The target is a GAF domain-containing protein from Lysobacter, possibly just one domain of it.

Target sequence: MQSRSTVERDVAVVQRIEAVPRILSAVTEITGMRFAAVARVTETRWTACSVRDELDFGLAPGGDLELEMTICNEIRQHREPVIFGEASTHPVYSTHHTPRHYGLQSYAAVPIHRANGDFFGTLCAIDSRSVPLDAPALLKSLELFADLIGTQLEMIEDLERARSHLHEARSRERVLATAEREIRDLLQPVVTTLYLLQGSASLSAADRRLVEDMDASCKEVTQVLRDRLDAALTG

Starting binder sequence: MIRRLRRRMRRVMRRPLDPSEILEELAEIFIEILEILIELYEAKNEYNGPDEDIDEIIEFLKKAKKILKKILKKLKRLRKQ

Structure prediction before any mutation:
Amino acid sequence: MQSRSTVERDVAVVQRIEAVPRILSAVTEITGMRFAAVARVTETRWTACSVRDELDFGLAPGGDLELEMTICNEIRQHREPVIFGEASTHPVYSTHHTPRHYGLQSYAAVPIHRANGDFFGTLCAIDSRSVPLDAPALLKSLELFADLIGTQLEMIEDLERARSHLHEARSRERVLATAEREIRDLLQPVVTTLYLLQGSASLSAADRRLVEDMDASCKEVTQVLRDRLDAALTG
Amino acid sequence: MIRRLRRRMRRVMRRPLDPSEILEELAEIFIEILEILIELYEAKNEYNGPDEDIDEIIEFLKKAKKILKKILKKLKRLRKQ
């Protein structure tokens, strides 16, 4: 249960990062590649969180790619960026199954890490066309964007936890306030009954003294509660 | 538990019991009221953090409960006679 909703939850959190669509637009402009995405990548799934698709690649947010057909799965394991402008001439990627499977010539991806250092996924871009790349400058830009996304992930998750705790605290406060009012209302009938007993001619002298002691205690309790809490209720 | 206590108090106010029997029941109800109030204020300290004014109320209520328990013991002894 927790694992299945974890990927969908992570996708939803990325979609709440307002900067991500602008980051993806900047990535397509900087790289010259017509597809960019933020992906959640686990040991079992590659899932698009956010997509800018000017390539007609056909992948929508929430959509999966086959994990083992992605270079991002390799990045999950070795934790290093992968950037190339032309797969067909690359010493490693010219014979790699991913560019062949998707018809890619250009690719750029960097890891996105959570604040605790755990791997989350990738910021990636692809195209079926070759593109000229200044890989060192591009890497710096993509790593900055990935760091921003990682920071925003943590901020949204922290805000959600704080909001949940606040809602729980407010609910408990309301229940306690209602219970307090109800139990305080029971003090009035106690006072009234003690008053009626004091007027009874059939009370023994011993019982009458005990009624007086109880009445004094009840009045003190009522007064302490009124004095202490009156400002909180009446202003 | 507050609902049960409310019903009990209504029954005491409406039944034709002798005054000593009413007084014993009233002492028991009063003790339960104090116990519930103490629990409520202790819960407030747990969830909202320690509050010196709330701590003073708790200690006062505990003292009042101790007094009422002594009164209840005296009432029960007198009724056995």

All structures and effects described here come from computational prediction rather than measurement, and real binding may differ.

## Trial 1: position 19

Changing P to V at position 19 of the binder was expected to reduce affinity. In binder helix 2, P19 had rested against L203 in a target loop, whereas the variant could not be placed reliably. Proline restricts the backbone, so it may have supplied a shape that valine could not. The starting design remained the current lead.

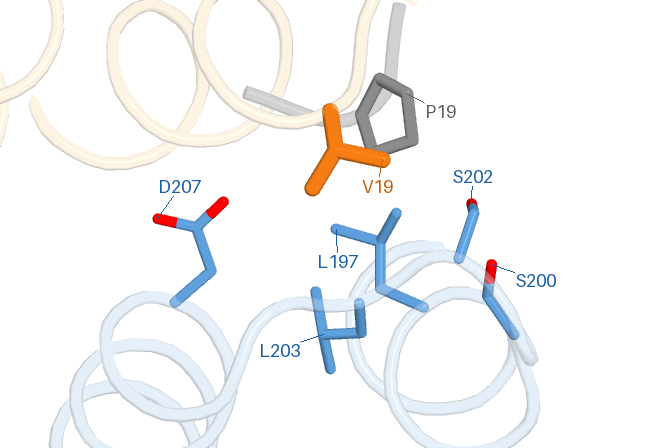
P to V at position 19 near target L203 and D207, with the old side chain gray, the new one orange and target residues blue. The close-ups each come from a single predicted structure, whose polar contacts are dashed; the description keeps to bonds found in a majority of the models.

## Trial 2: position 9

With M to F at position 9, affinity was expected to fall. M9, in binder helix 1, had lain against target P189 and V190, but the variant had no dependable binding arrangement. A flexible methionine probably followed this surface better than a rigid ring.

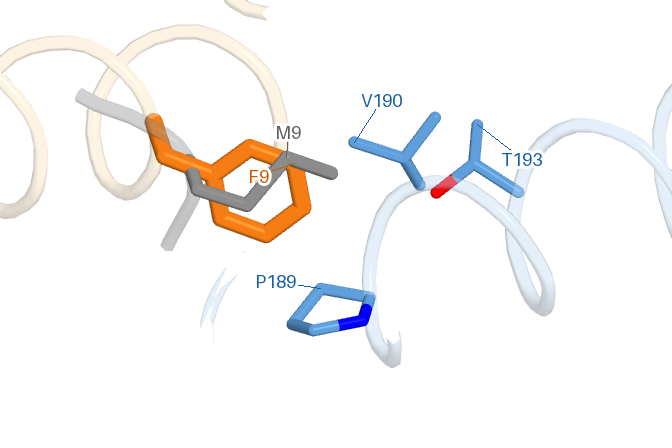
M to F at position 9, with target P189, V190 and T193.

## Trial 3: position 26

L to F at position 26 was expected to reduce affinity. L26, in binder helix 2, had nestled among target V190, T193, L194 and M214. With phenylalanine, the docking became uncertain, perhaps because this enclosed site lacked room for it.

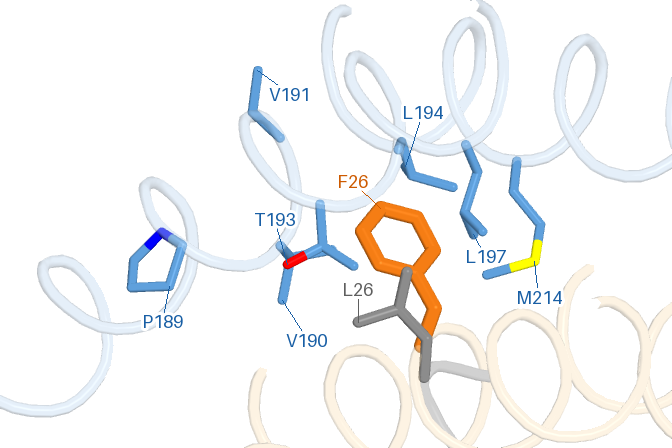
L to F at position 26, with the variant overlaid on the earlier pose near target V190, T193, L194 and M214.

## Trial 4: position 27

Substituting A to G at position 27 left expected affinity about the same. Removing this helix 2 methyl group nearly abolished its contact with target M214, while binder I2 and I57 picked up target E182 and V224, respectively. These changes may have offset each other, and the substitution was not kept.

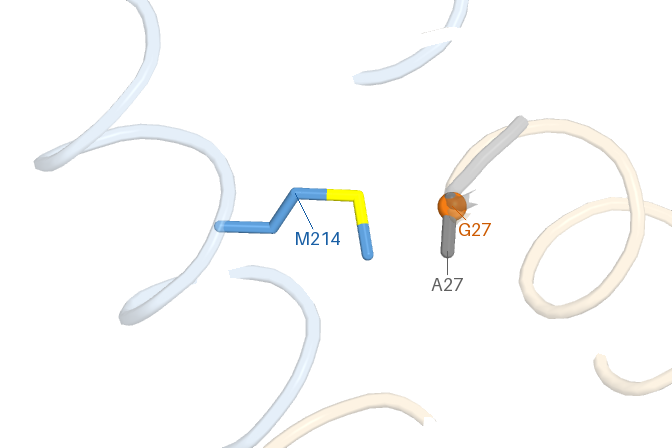
A to G at position 27, beside target M214.

## Trial 5: position 13

For M to R at position 13, the expectation was reduced affinity. M13, in binder helix 1, had covered target P189, and the arginine variant found no convincing fit. A charged group was plausibly a poor partner for the nonpolar proline ring.

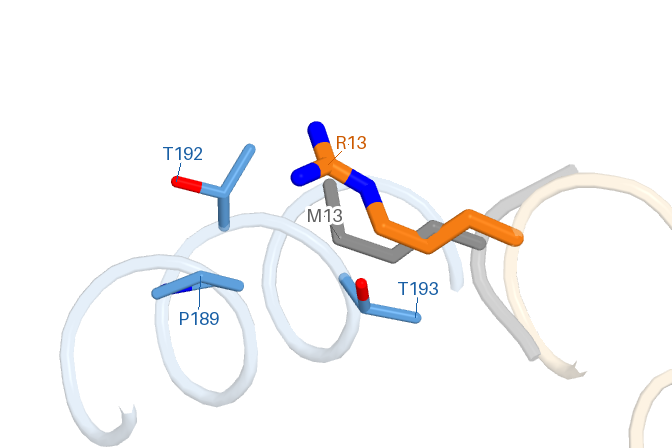
M to R at position 13, with target P189, T192 and T193.

## Trial 6: position 20

S to A at position 20 was expected to lower affinity. S20, in binder helix 2, had formed a hydrogen bond with target D207. Alanine lacks the necessary hydroxyl, which may explain why the model could no longer position the binder with confidence.

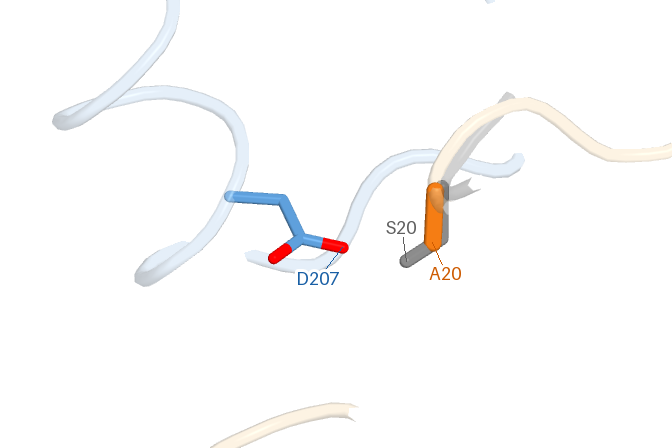
S to A at position 20, beside target D207.

## Trial 7: position 30

Changing F to Y at position 30 was expected to enhance affinity. F30, in binder helix 2, had packed against target L187, V190, S217 and C218. Y30 gave up V190 but kept the others, adding hydrogen bonds to the S217 side chain and the backbone of S217 and C218. Tyrosine apparently suited a site with both nonpolar surface and polar partners. This variant became the current lead.

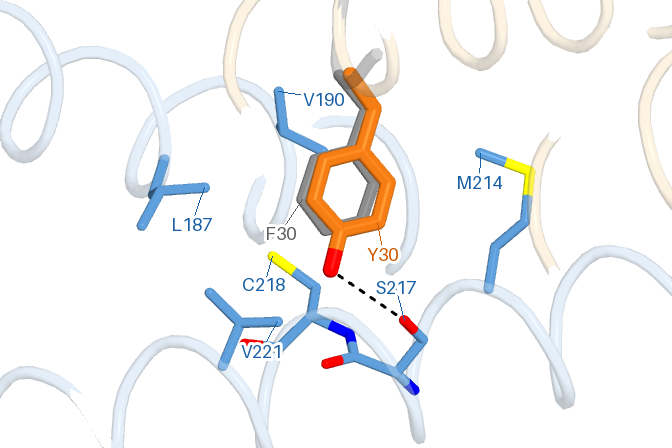
F to Y at position 30, with target L187, V190, S217 and C218.

## Trial 8: positions 5, 40 and 43

Together, L to F at position 5, L to P at position 40 and A to R at position 43 left expected affinity roughly unchanged. The binder, however, adopted a different pose. In helix 1, position 5 moved from target L186 to S217. In helix 2, position 40 left target A179 and E180 and only grazed D207 and L210, while position 43 lost its faint contact with target L176.

Proline tends to disrupt helices and may have contributed to the shift, but the individual effects could not be separated. None of these substitutions was kept.

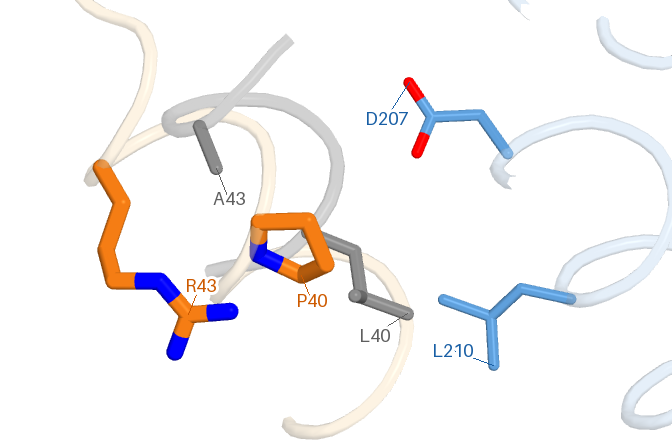
L to P at position 40 and A to R at position 43, with the old binder overlaid on the new pose near target D207 and L210.

## Trial 9: position 23

With L to I at position 23, affinity was expected to rise. This helix 2 residue still touched target L197, D207 and V211, but traded M214 for L210. Elsewhere, binder L75 reached target A206 and binder R79 formed a salt bridge with target D207, while binder L34, I71 and K74 lost some packing.

Isoleucine branches closer to the backbone than leucine, and that shape may have helped the neighboring helices settle. The variant became the current lead.

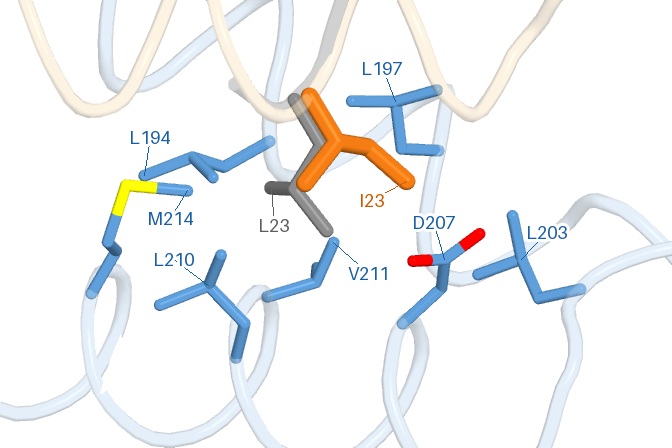
L to I at position 23, among target L197, D207, L210, V211 and M214.

## Trial 10: position 40

L to Y at position 40 was expected to reduce affinity sharply. Binder L40 had fitted against target A179 and E180, and the variant yielded no trustworthy complex. The large ring probably could not be accommodated in the existing pose.

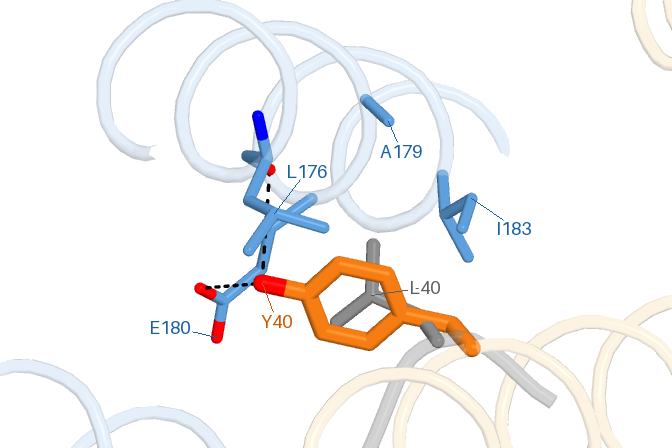
L to Y at position 40, with target L176, A179, E180 and I183.

## Trial 11: position 34

A large loss of affinity was expected from L to F at position 34. L34, in binder helix 2, had only brushed target V221, yet the variant's placement was unreliable. So small a contact did not explain the result, although crowding by the ring was one possibility.

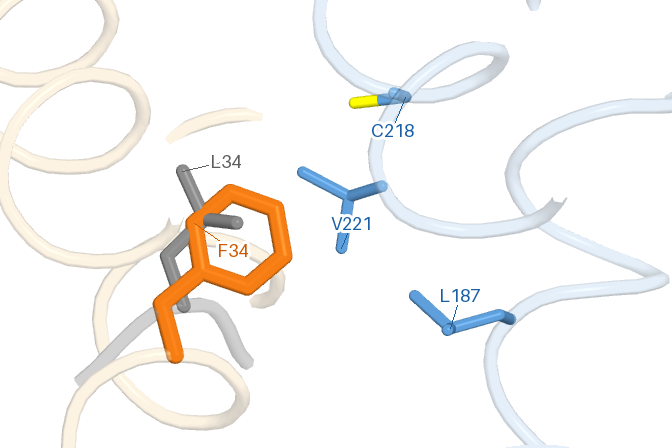
L to F at position 34, with target L187, C218 and V221.

## Trial 12: position 22

I to F at position 22 made little difference to expected affinity. I22, in binder helix 2, had leaned on target L197, whereas F22 made no lasting target contact. Binder I33 also lost touch with target I183. The contacts did not explain why these losses were tolerated, and the current lead stood.

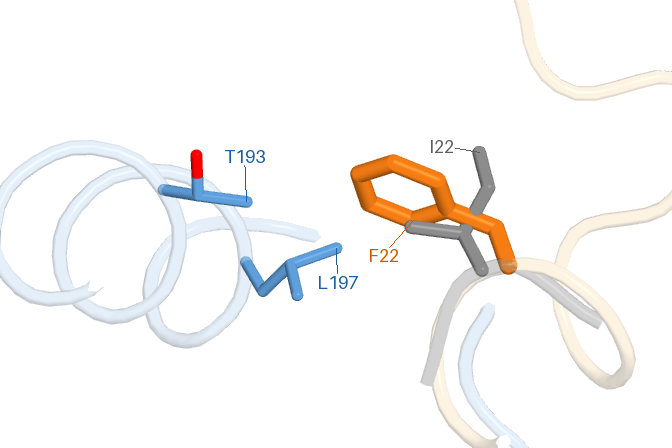
I to F at position 22, with target T193 and L197.

## Trial 13: position 20

Changing S to Y at position 20 was expected to reduce affinity greatly. Binder S20 had been hydrogen bonded to target D207, and the variant had no well-defined pose. Tyrosine also carries a hydroxyl, but much farther from the backbone. Together with the alanine result, this suggested that the site needed a side chain both small and polar.

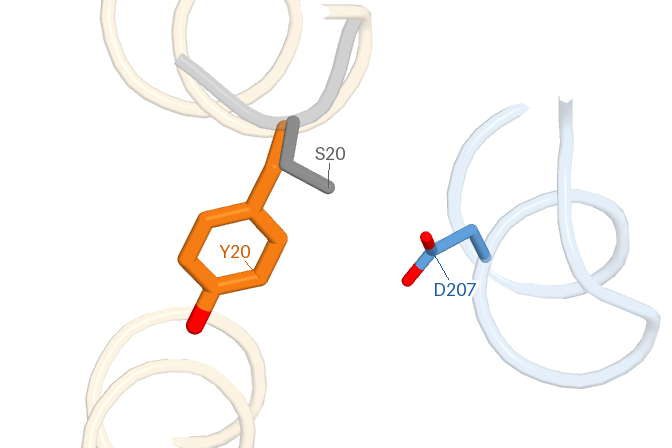
S to Y at position 20, beside target D207.

## Trial 14: position 71

I to K at position 71 was expected to enhance affinity. I71, in binder helix 3, had packed against target L210 and D213. K71 lost L210 but stayed against D213 and formed a salt bridge with it. Lysine offers a nonpolar stem and a positive tip, probably a better match for this acidic neighbor. The variant became the current lead.

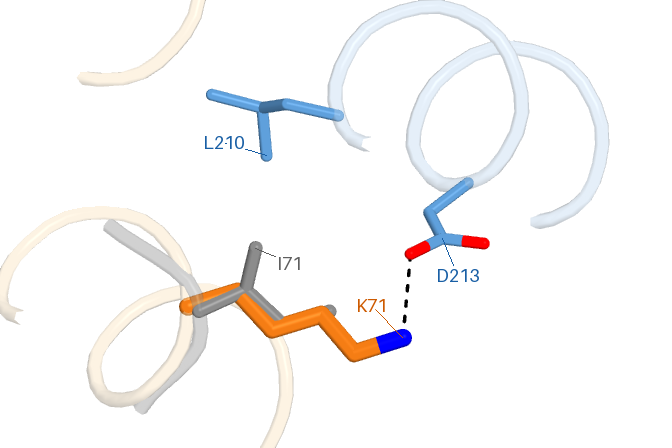
I to K at position 71, with target L210 and D213.

## Trial 15: position 19

For P to Y at position 19, affinity was expected to decline. Binder P19 had touched target L203, and Y19 also reached L197 and S202. Binder L26 and Y47 gained contacts with target M214 and A169, respectively. Meanwhile, target R228 lost its packing with binder Y41 but also its unfavorable proximity to the positive binder K44.

These mixed changes did not account for the decline. As with valine, losing proline's backbone constraint may have mattered.

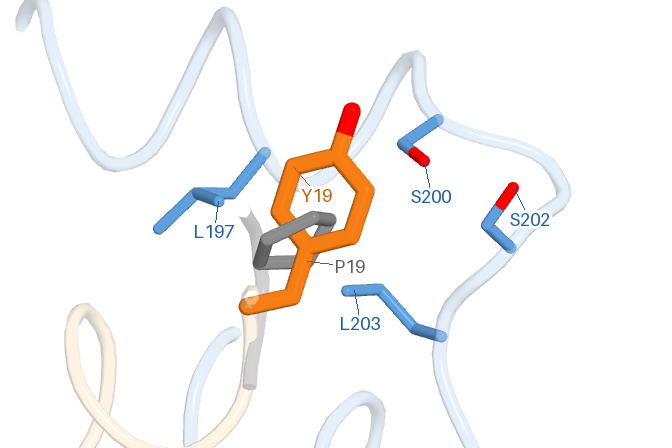
P to Y at position 19, with target L197, S200, S202 and L203.

## Trial 16: positions 12, 48 and 60

Combining V to I at position 12, N to D at position 48 and F to H at position 60 was expected to enhance affinity. In binder helix 1, position 12 lost a marginal contact with target T193. In helix 2, D48 formed a salt bridge with target R172, where N48 had lacked a stable partner. In helix 3, H60 replaced packing against target E220, V221 and V224 with a hydrogen bond to E220.

Other contacts shifted too. Binder Y41 gained a hydrogen bond to target R228, and binder M9 and Y30 gained packing, while binder I36, L37 and L40 lost some. The new polar pairings plausibly helped, but no substitution could be credited alone. All three were kept.

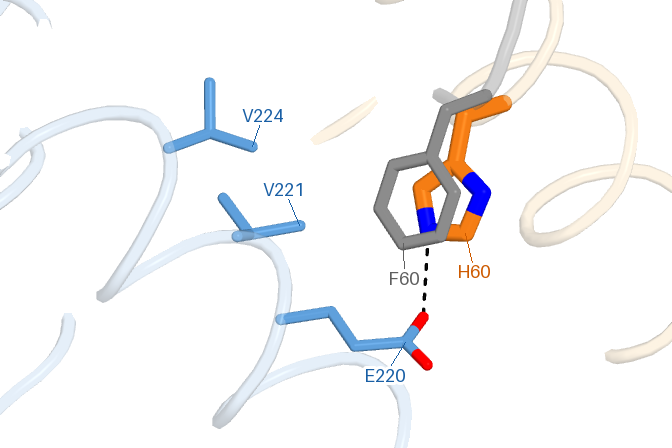
F to H at position 60, with target E220, V221 and V224.

## The resulting design

The design from trial 16 was the best overall, with a confidently modelled interface and much higher expected affinity than the start. It carried I12, I23, Y30, D48, H60 and K71.

Final binder sequence: MIRRLRRRMRRIMRRPLDPSEIIEELAEIYIEILEILIELYEAKNEYDGPDEDIDEIIEHLKKAKKILKKKLKKLKRLRKQ

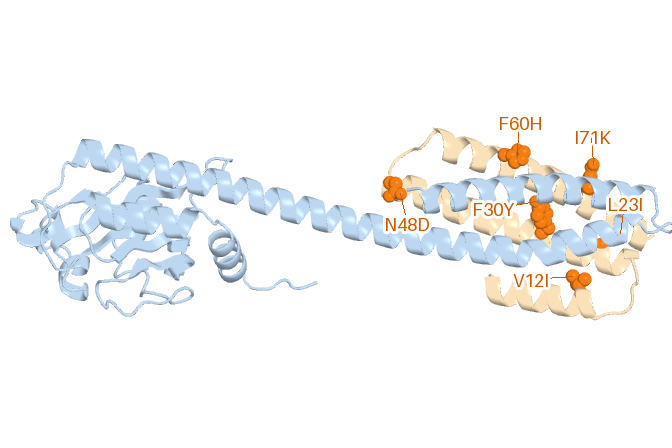
The whole final complex, with the target pale blue, the binder pale orange and side chains that differ from the start as orange spheres.

## What the target wants

The predictions favored nonpolar side chains of moderate size along the target's helices: binder M9 and M13 over target P189, binder I23 against target L197, L210 and V211, binder L26 among target V190, T193 and L194, and binder L40 beside target A179. At binder position 30, they favored tyrosine, which could both pack and hydrogen bond at target S217 and C218.

Around this core, they favored complementary polar groups, most clearly binder K71 opposite target D213. Binder D48 with target R172 and binder H60 with target E220 were supported only as part of a combined change. Binder Y41 added hydrogen bonds to target E180 and R228, and binder R79 paired with target D207.

The predictions also favored keeping binder P19 and S20, although neither held a steady target contact in the final model. They argued against arginine at binder position 13 and against the aromatic rings tried at positions 9, 19, 20, 26, 34 and 40. Matching local shape and chemistry appeared to matter more than adding bulk.